The target, a STAS domain-containing protein from Nisaea, poses a mixed chemical problem. Its largely helical site sets nonpolar side chains among serines and charged groups, so a binder has to cover greasy surface without stranding polar atoms away from water or a partner.

Target sequence: MTIIVQSSNTDHDISICGAFDAALAFEAKSAFQLVIDAGGNVRLDMSKTDFIDSSGIGAIVFLYKRLVMQSRTLELHGVNGQPRDLIAMLRLDRAIPTNPLAA

Starting design, a 94-residue minibinder: MKEFKTLEEAIEYAIKNYGVPPENVYDLEAYAKKLAEEDDALLDDFLDMLEENTGGGYALVKVARSKDGNIYLIFERRDEDGNPYYIIRPYKPN

This is the structural model for those sequences.
Amino acid sequence: MTIIVQSSNTDHDISICGAFDAALAFEAKSAFQLVIDAGGNVRLDMSKTDFIDSSGIGAIVFLYKRLVMQSRTLELHGVNGQPRDLIAMLRLDRAIPTNPLAA
Amino acid sequence: MKEFKTLEEAIEYAIKNYGVPPENVYDLEAYAKKLAEEDDALLDDFLDMLEENTGGGYALVKVARSKDGNIYLIFERRDEDGNPYYIIRPYKPN
């Protein structure tokens, strides 16, 4: 499974495994929509995400915008490698907490 | 809408038909860096464009800027057999 959703106490952990490209982004938006409809805050685990392109970025922005409109939070966790570089270059980490310190 | 079998064909089309200098063809990273140097608000508009125009099988692969300042987006898509093809769309920031 390349996308895993685990929900607890109305919050959601979503794991993206592999390349977050156009094919996976299409599947991810469906899973994201279900989570958007369910309410609660969201953690996106990218620790096993080894690549991201413009489609993956678009899917993250899609999720972020819908959550922030509802006063809900999104955090990106485990971001490393090429995805970390691209997210920083696009300055998404200034808007979306990325690799925040553990509580 | 014109479809191209290769990225090189799409780029050449933009150079010849839209007046795009070859040095004004950018990948995503280079274009984002350029926008951030000009104005952070332009980068935000670009991210909104990505959200609106990707995820339906379209991936942005190049941004082409004409001498007149017009912006053209080159997208990759996959056909039913998994073969890539490319399209060009004009982009107008909000």

All structures and binding effects described here are computed, and none has been measured. Each step makes one mutation in the running best, which at first is the starting design.

## Step 1: A59->T

Binder A59, on the first strand, only grazes target D53, S54 and S55. What does A59->T do?

Prediction: Predicted affinity rises, and T59 joins the running best. The threonine rests against target D53 and hydrogen-bonds to S55. Its hydroxyl probably gives this polar patch a partner that alanine cannot offer, though new contacts elsewhere with target M89 and L90 may also help.

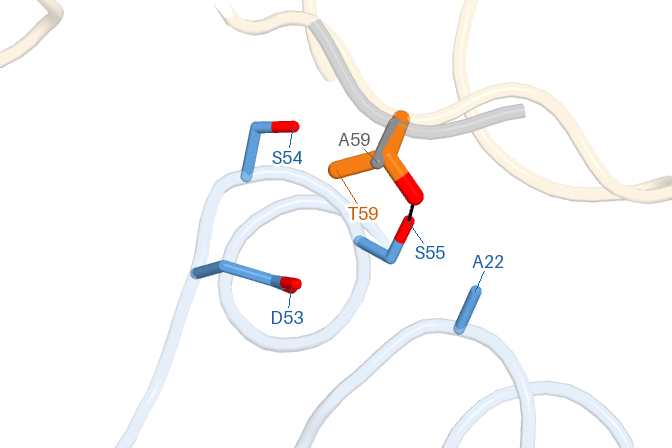
Binder A59->T near target D53, S54 and S55, with the old side chain gray, the new one orange and target residues blue. These views use one predicted model apiece and draw its polar contacts as dashes; the discussion ignores those that don't recur across predictions.

## Step 2: T59->N

Binder T59 touches target D53 and hydrogen-bonds to S55. How does another polar side chain, T59->N, compare?

Prediction: The mutant is predicted to bind worse, so T59 stays. Asparagine still touches target D53, but bonds to S54 instead of S55, and binder L43 loses contact with target L90. The placement of the polar group seems to matter more than polarity alone.

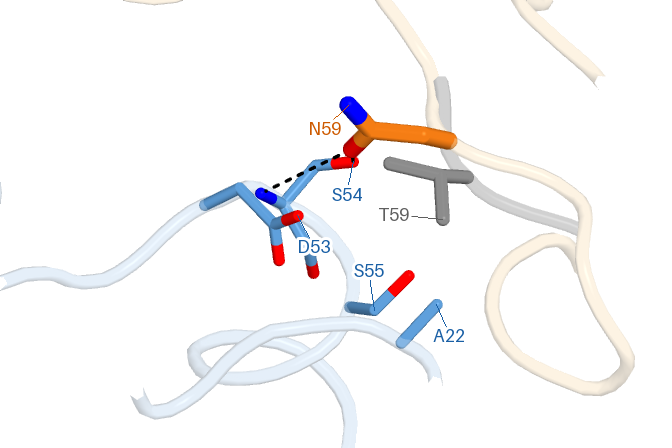
Binder T59->N beside target D53, S54 and S55.

## Step 3: T54->F

Binder T54 sits in a loop against target S54 and S55. What follows when T54->F puts an aromatic ring there?

Prediction: The modelled interaction gets much stronger, and F54 is carried forward. The phenylalanine contacts target K29, S55, G58, A59 and F62. The target's small G58 and A59 probably leave room for the ring, while its F62 and the hydrocarbon stretch of K29 supply nonpolar surroundings.

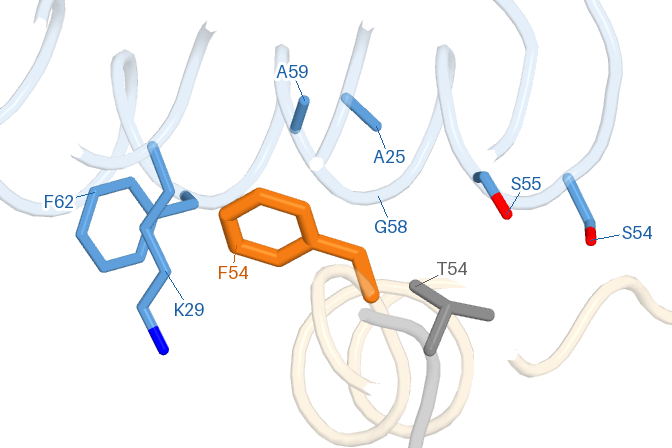
Binder T54->F with target K29, S54, S55, G58, A59 and F62.

## Step 4: L47->F

Binder L47, on the third helix, leans against target L90. How does the larger side chain of L47->F fare?

Prediction: It comes out far behind in the prediction, and L47 remains. The ring reaches target L92 as well as L90, but binder L43 loses its contact with target L90. A rigid ring may crowd its neighbours among these leucines, so touching more residues need not mean fitting better.

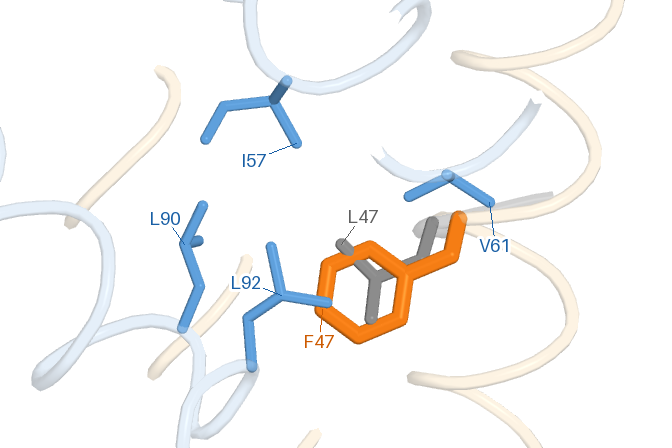
Binder L47->F among target I57, V61, L90 and L92.

## Step 5: L60->E

Binder L60, on the first strand, hydrogen-bonds through its backbone to target S54. What is the effect of L60->E?

Prediction: Predicted affinity falls sharply, and the running best keeps L60. Glutamate preserves the backbone bond and adds a hydrogen bond and close contact with target S54. Those contacts do not explain the loss. One possibility is that drawing a carboxylate out of water costs more than the new bond repays.

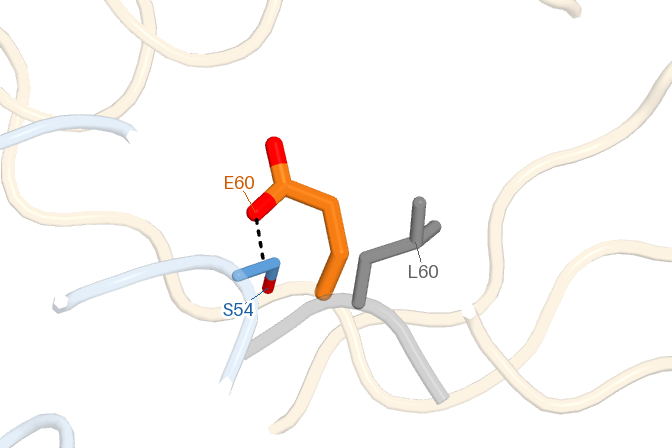
Binder L60->E next to target S54.

## Step 6: E51->D

Binder E51, on the third helix, lies against target V61, F62 and K65 and forms salt bridges with K65 and R66. What happens when E51->D shortens it?

Prediction: The design is predicted to bind far worse, and the mutation is dropped. Aspartate retains the salt bridges and touches target V61 and F62, but no longer lies along K65. The shorter chain may hold its charge too near nonpolar surface, and aspartate generally suits helices less well.

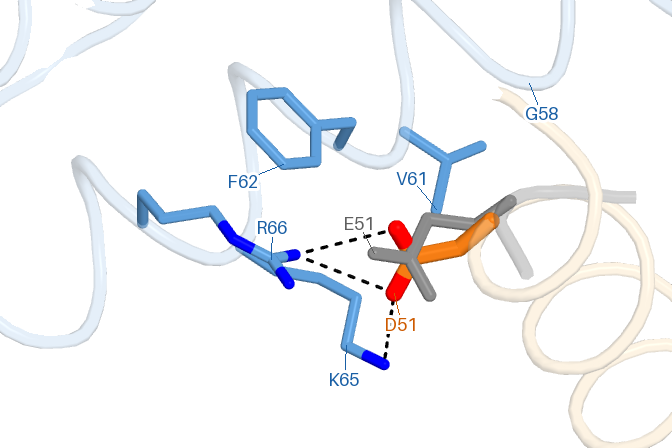
Binder E51->D facing target V61, F62, K65 and R66.

## Step 7: N24->G

Binder N24 lies in a loop with no lasting contact to the target. Does removing its side chain with N24->G matter?

Prediction: Predicted affinity is about the same, and the running best is unchanged. Glycine also stays clear of the target, probably because this position lies outside the interface.

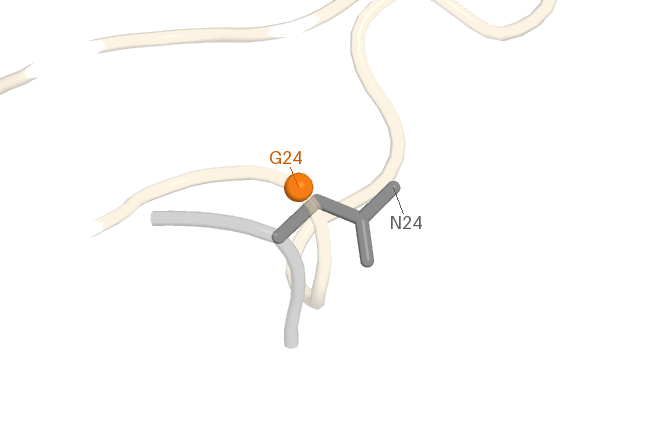
Binder N24->G, with no target residue near enough to draw.

## Step 8: E29->N

Binder E29, on the second helix, touches target L86 and M89. What comes of the shorter, uncharged side chain in E29->N?

Prediction: The two designs come out roughly level in the prediction, so E29 stays. Asparagine only brushes target L86 and M89, while binder A32 gains contact with target M89. The faded contacts may be worth little, or the new one may compensate.

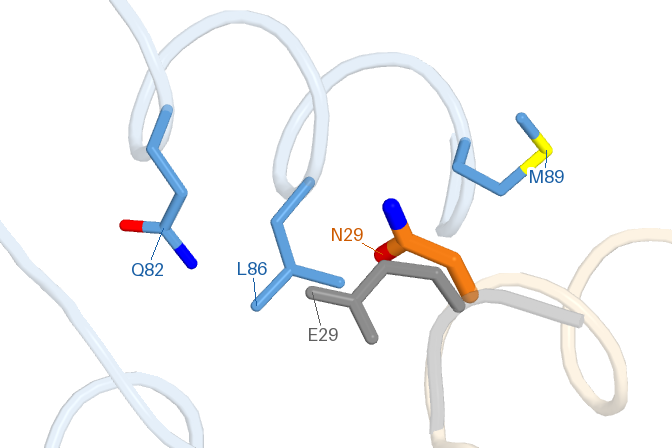
Binder E29->N near target Q82, L86 and M89.

## Step 9: F54->H

Binder F54 contacts target K29, S55, G58, A59 and F62. How does a different ring, F54->H, perform?

Prediction: The modelled interaction gets weaker, and F54 is retained. Histidine keeps target G58, A59 and F62 but loses K29 and S55. Like the original threonine, it is smaller and more polar than phenylalanine and probably covers this patch less well.

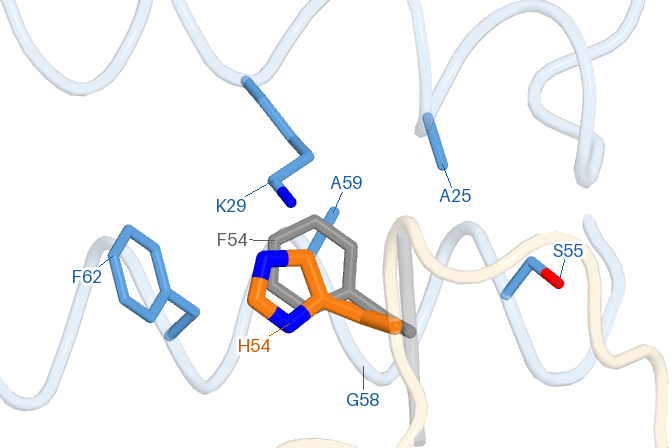
Binder F54->H with target K29, S55, G58, A59 and F62.

## Step 10: E51->G

Binder E51 still touches target V61, F62 and K65 and pairs its charge with K65 and R66. What does E51->G do?

Prediction: The mutant comes out ahead in the prediction and becomes the running best. Glycine makes no salt bridges and only skims target G58, V61 and F62. Meanwhile binder F54 gains target A25 and F32 while leaving S55.

Removing the side chain may let that ring settle more favourably. Taken with the aspartate result, this suggests that a carboxylate beside nonpolar surface can cost more than its salt bridges return.

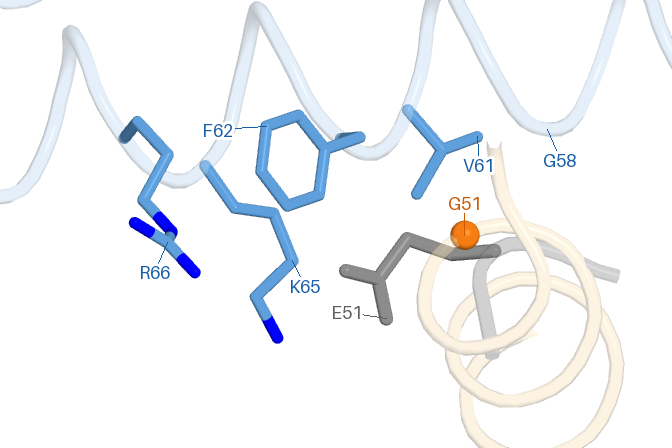
Binder E51->G opposite target G58, V61, F62, K65 and R66.

## Step 11: T59->Q

Binder T59 still meets target D53 and hydrogen-bonds to S55. What does the longer reach of T59->Q bring?

Prediction: Predicted affinity falls steeply, leaving T59 in place. Glutamine touches and hydrogen-bonds to target D53 but gives up the bond to S55. Both amides tried here lose that bond, which suggests that threonine's short reach suits the spacing.

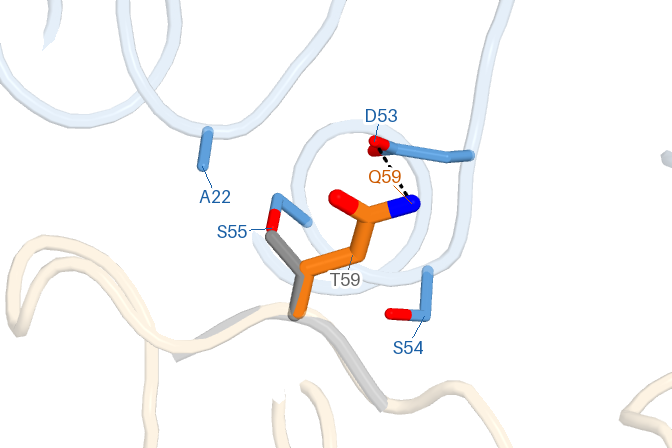
Binder T59->Q beside target D53, S54 and S55.

## Step 12: L43->Y

Binder L43, on the third helix, rests on target L90 and R91. How does the design respond to L43->Y?

Prediction: It is predicted to bind much worse, so L43 stays. Tyrosine keeps those contacts and adds hydrogen bonds to the backbone of target L90 and R91. However, binder L47 loses target L90 and L92, and binder L28 loses target L86. The bulky ring probably disturbs the surrounding nonpolar fit.

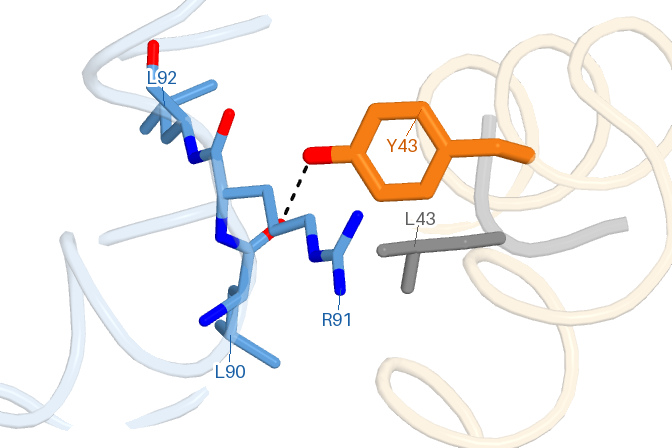
Binder L43->Y against target L90, R91 and L92.

## Step 13: L43->I

With binder L43 still against target L90 and R91, what happens when L43->I changes shape at the same size?

Prediction: This mutant comes out behind in the prediction and is set aside. Isoleucine touches the same target residues, and contacts elsewhere are both gained and lost, so they offer no clear explanation. Branching next to the backbone may suit this helical position less well.

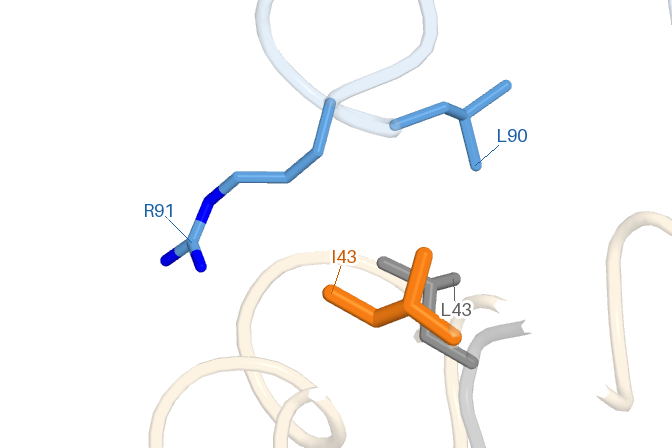
Binder L43->I against target L90 and R91.

## Step 14: G55->L

Binder G55, in the loop beside F54, makes only glancing contact with target F26 and K29. What results from adding a side chain with G55->L?

Prediction: The modelled interaction gets far weaker, and G55 is kept. Leucine contacts target K29 and F62 and makes a backbone hydrogen bond to K29. Yet binder F54 loses target F32, and binder Y58 loses its backbone bond to target S55. Glycine may permit a loop shape on which these neighbours depend.

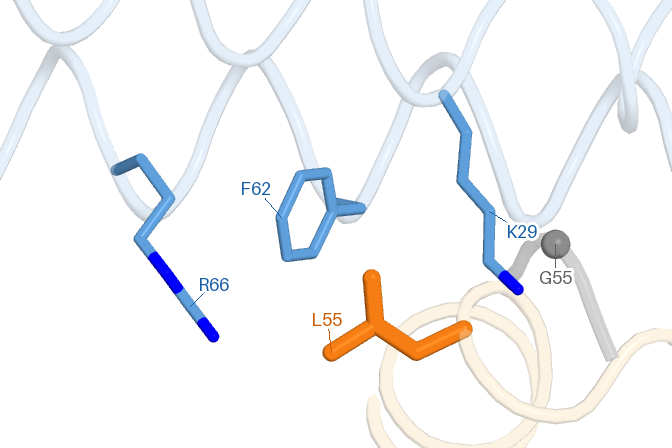
Binder G55->L near target K29, F62 and R66.

## Step 15: N24->D

Binder N24 still has no persistent partner on the target. Does a negative charge from N24->D alter anything?

Prediction: The modelled interaction holds about steady, and N24 remains. Aspartate finds no stable partner either, which agrees with the glycine result in suggesting that this position contributes little.

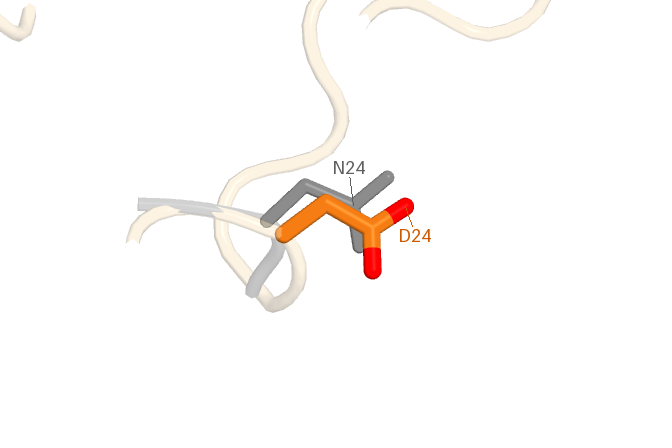
Binder N24->D, with no target residue close enough to show.

## Step 16: E29->L

In the running best, binder E29 touches target L86. How does the nonpolar replacement E29->L fare?

Prediction: Predicted affinity falls, and E29 stays. Leucine contacts target M89 instead of L86, a swap that does not itself explain the result. Since asparagine is tolerated in step 8, this position may be partly exposed to water and prefer a polar residue.

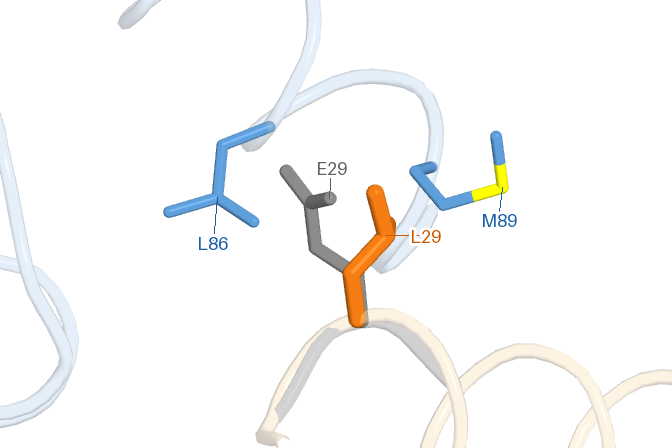
Binder E29->L near target L86 and M89.

## What this target wants from a binder

The overall best design is the one from step 10, carrying A59->T/T54->F/E51->G. It is predicted to bind far better than the starting design, and its interface is modelled with confidence.

Final sequence: MKEFKTLEEAIEYAIKNYGVPPENVYDLEAYAKKLAEEDDALLDDFLDMLGENFGGGYTLVKVARSKDGNIYLIFERRDEDGNPYYIIRPYKPN

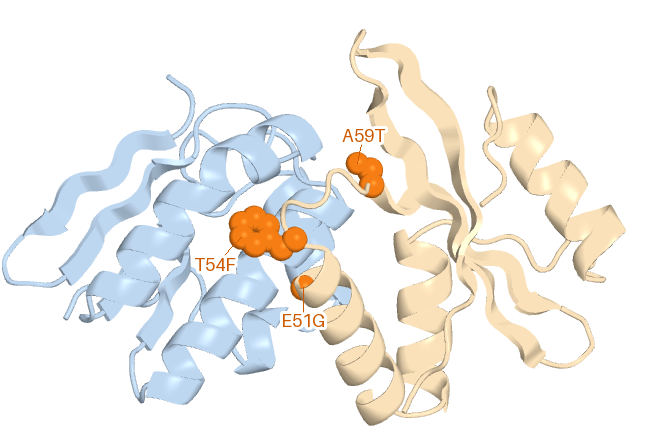
The whole final complex, with the target pale blue, the binder pale orange and side chains that differ from the start as orange spheres.

The predictions favor a large nonpolar ring at binder position 54, where phenylalanine meets target A25, K29, F32, A59 and F62. Nearby, they prefer glycine to either acid at binder position 51, and to leucine at 55.

At target D53, S54 and S55, they favor closely placed hydrogen bonds, from the short side chain of binder T59 and the backbone of binder Y58 and L60. Against target L90, R91 and L92, leucine is the best residue tried at binder positions 43 and 47. Binder D40 and D48 form modelled salt bridges with target R91 and K65 respectively, though no step tests their worth.

The predictions disfavor aromatic rings at binder positions 43 and 47, isoleucine at 43, histidine at 54, amides at 59, glutamate at 60 and leucine at 29, and are indifferent to the changes tried at 24. Several disfavored mutations add contacts of their own while their neighbours lose some, so each side chain is best judged by its effect on the whole modelled interface.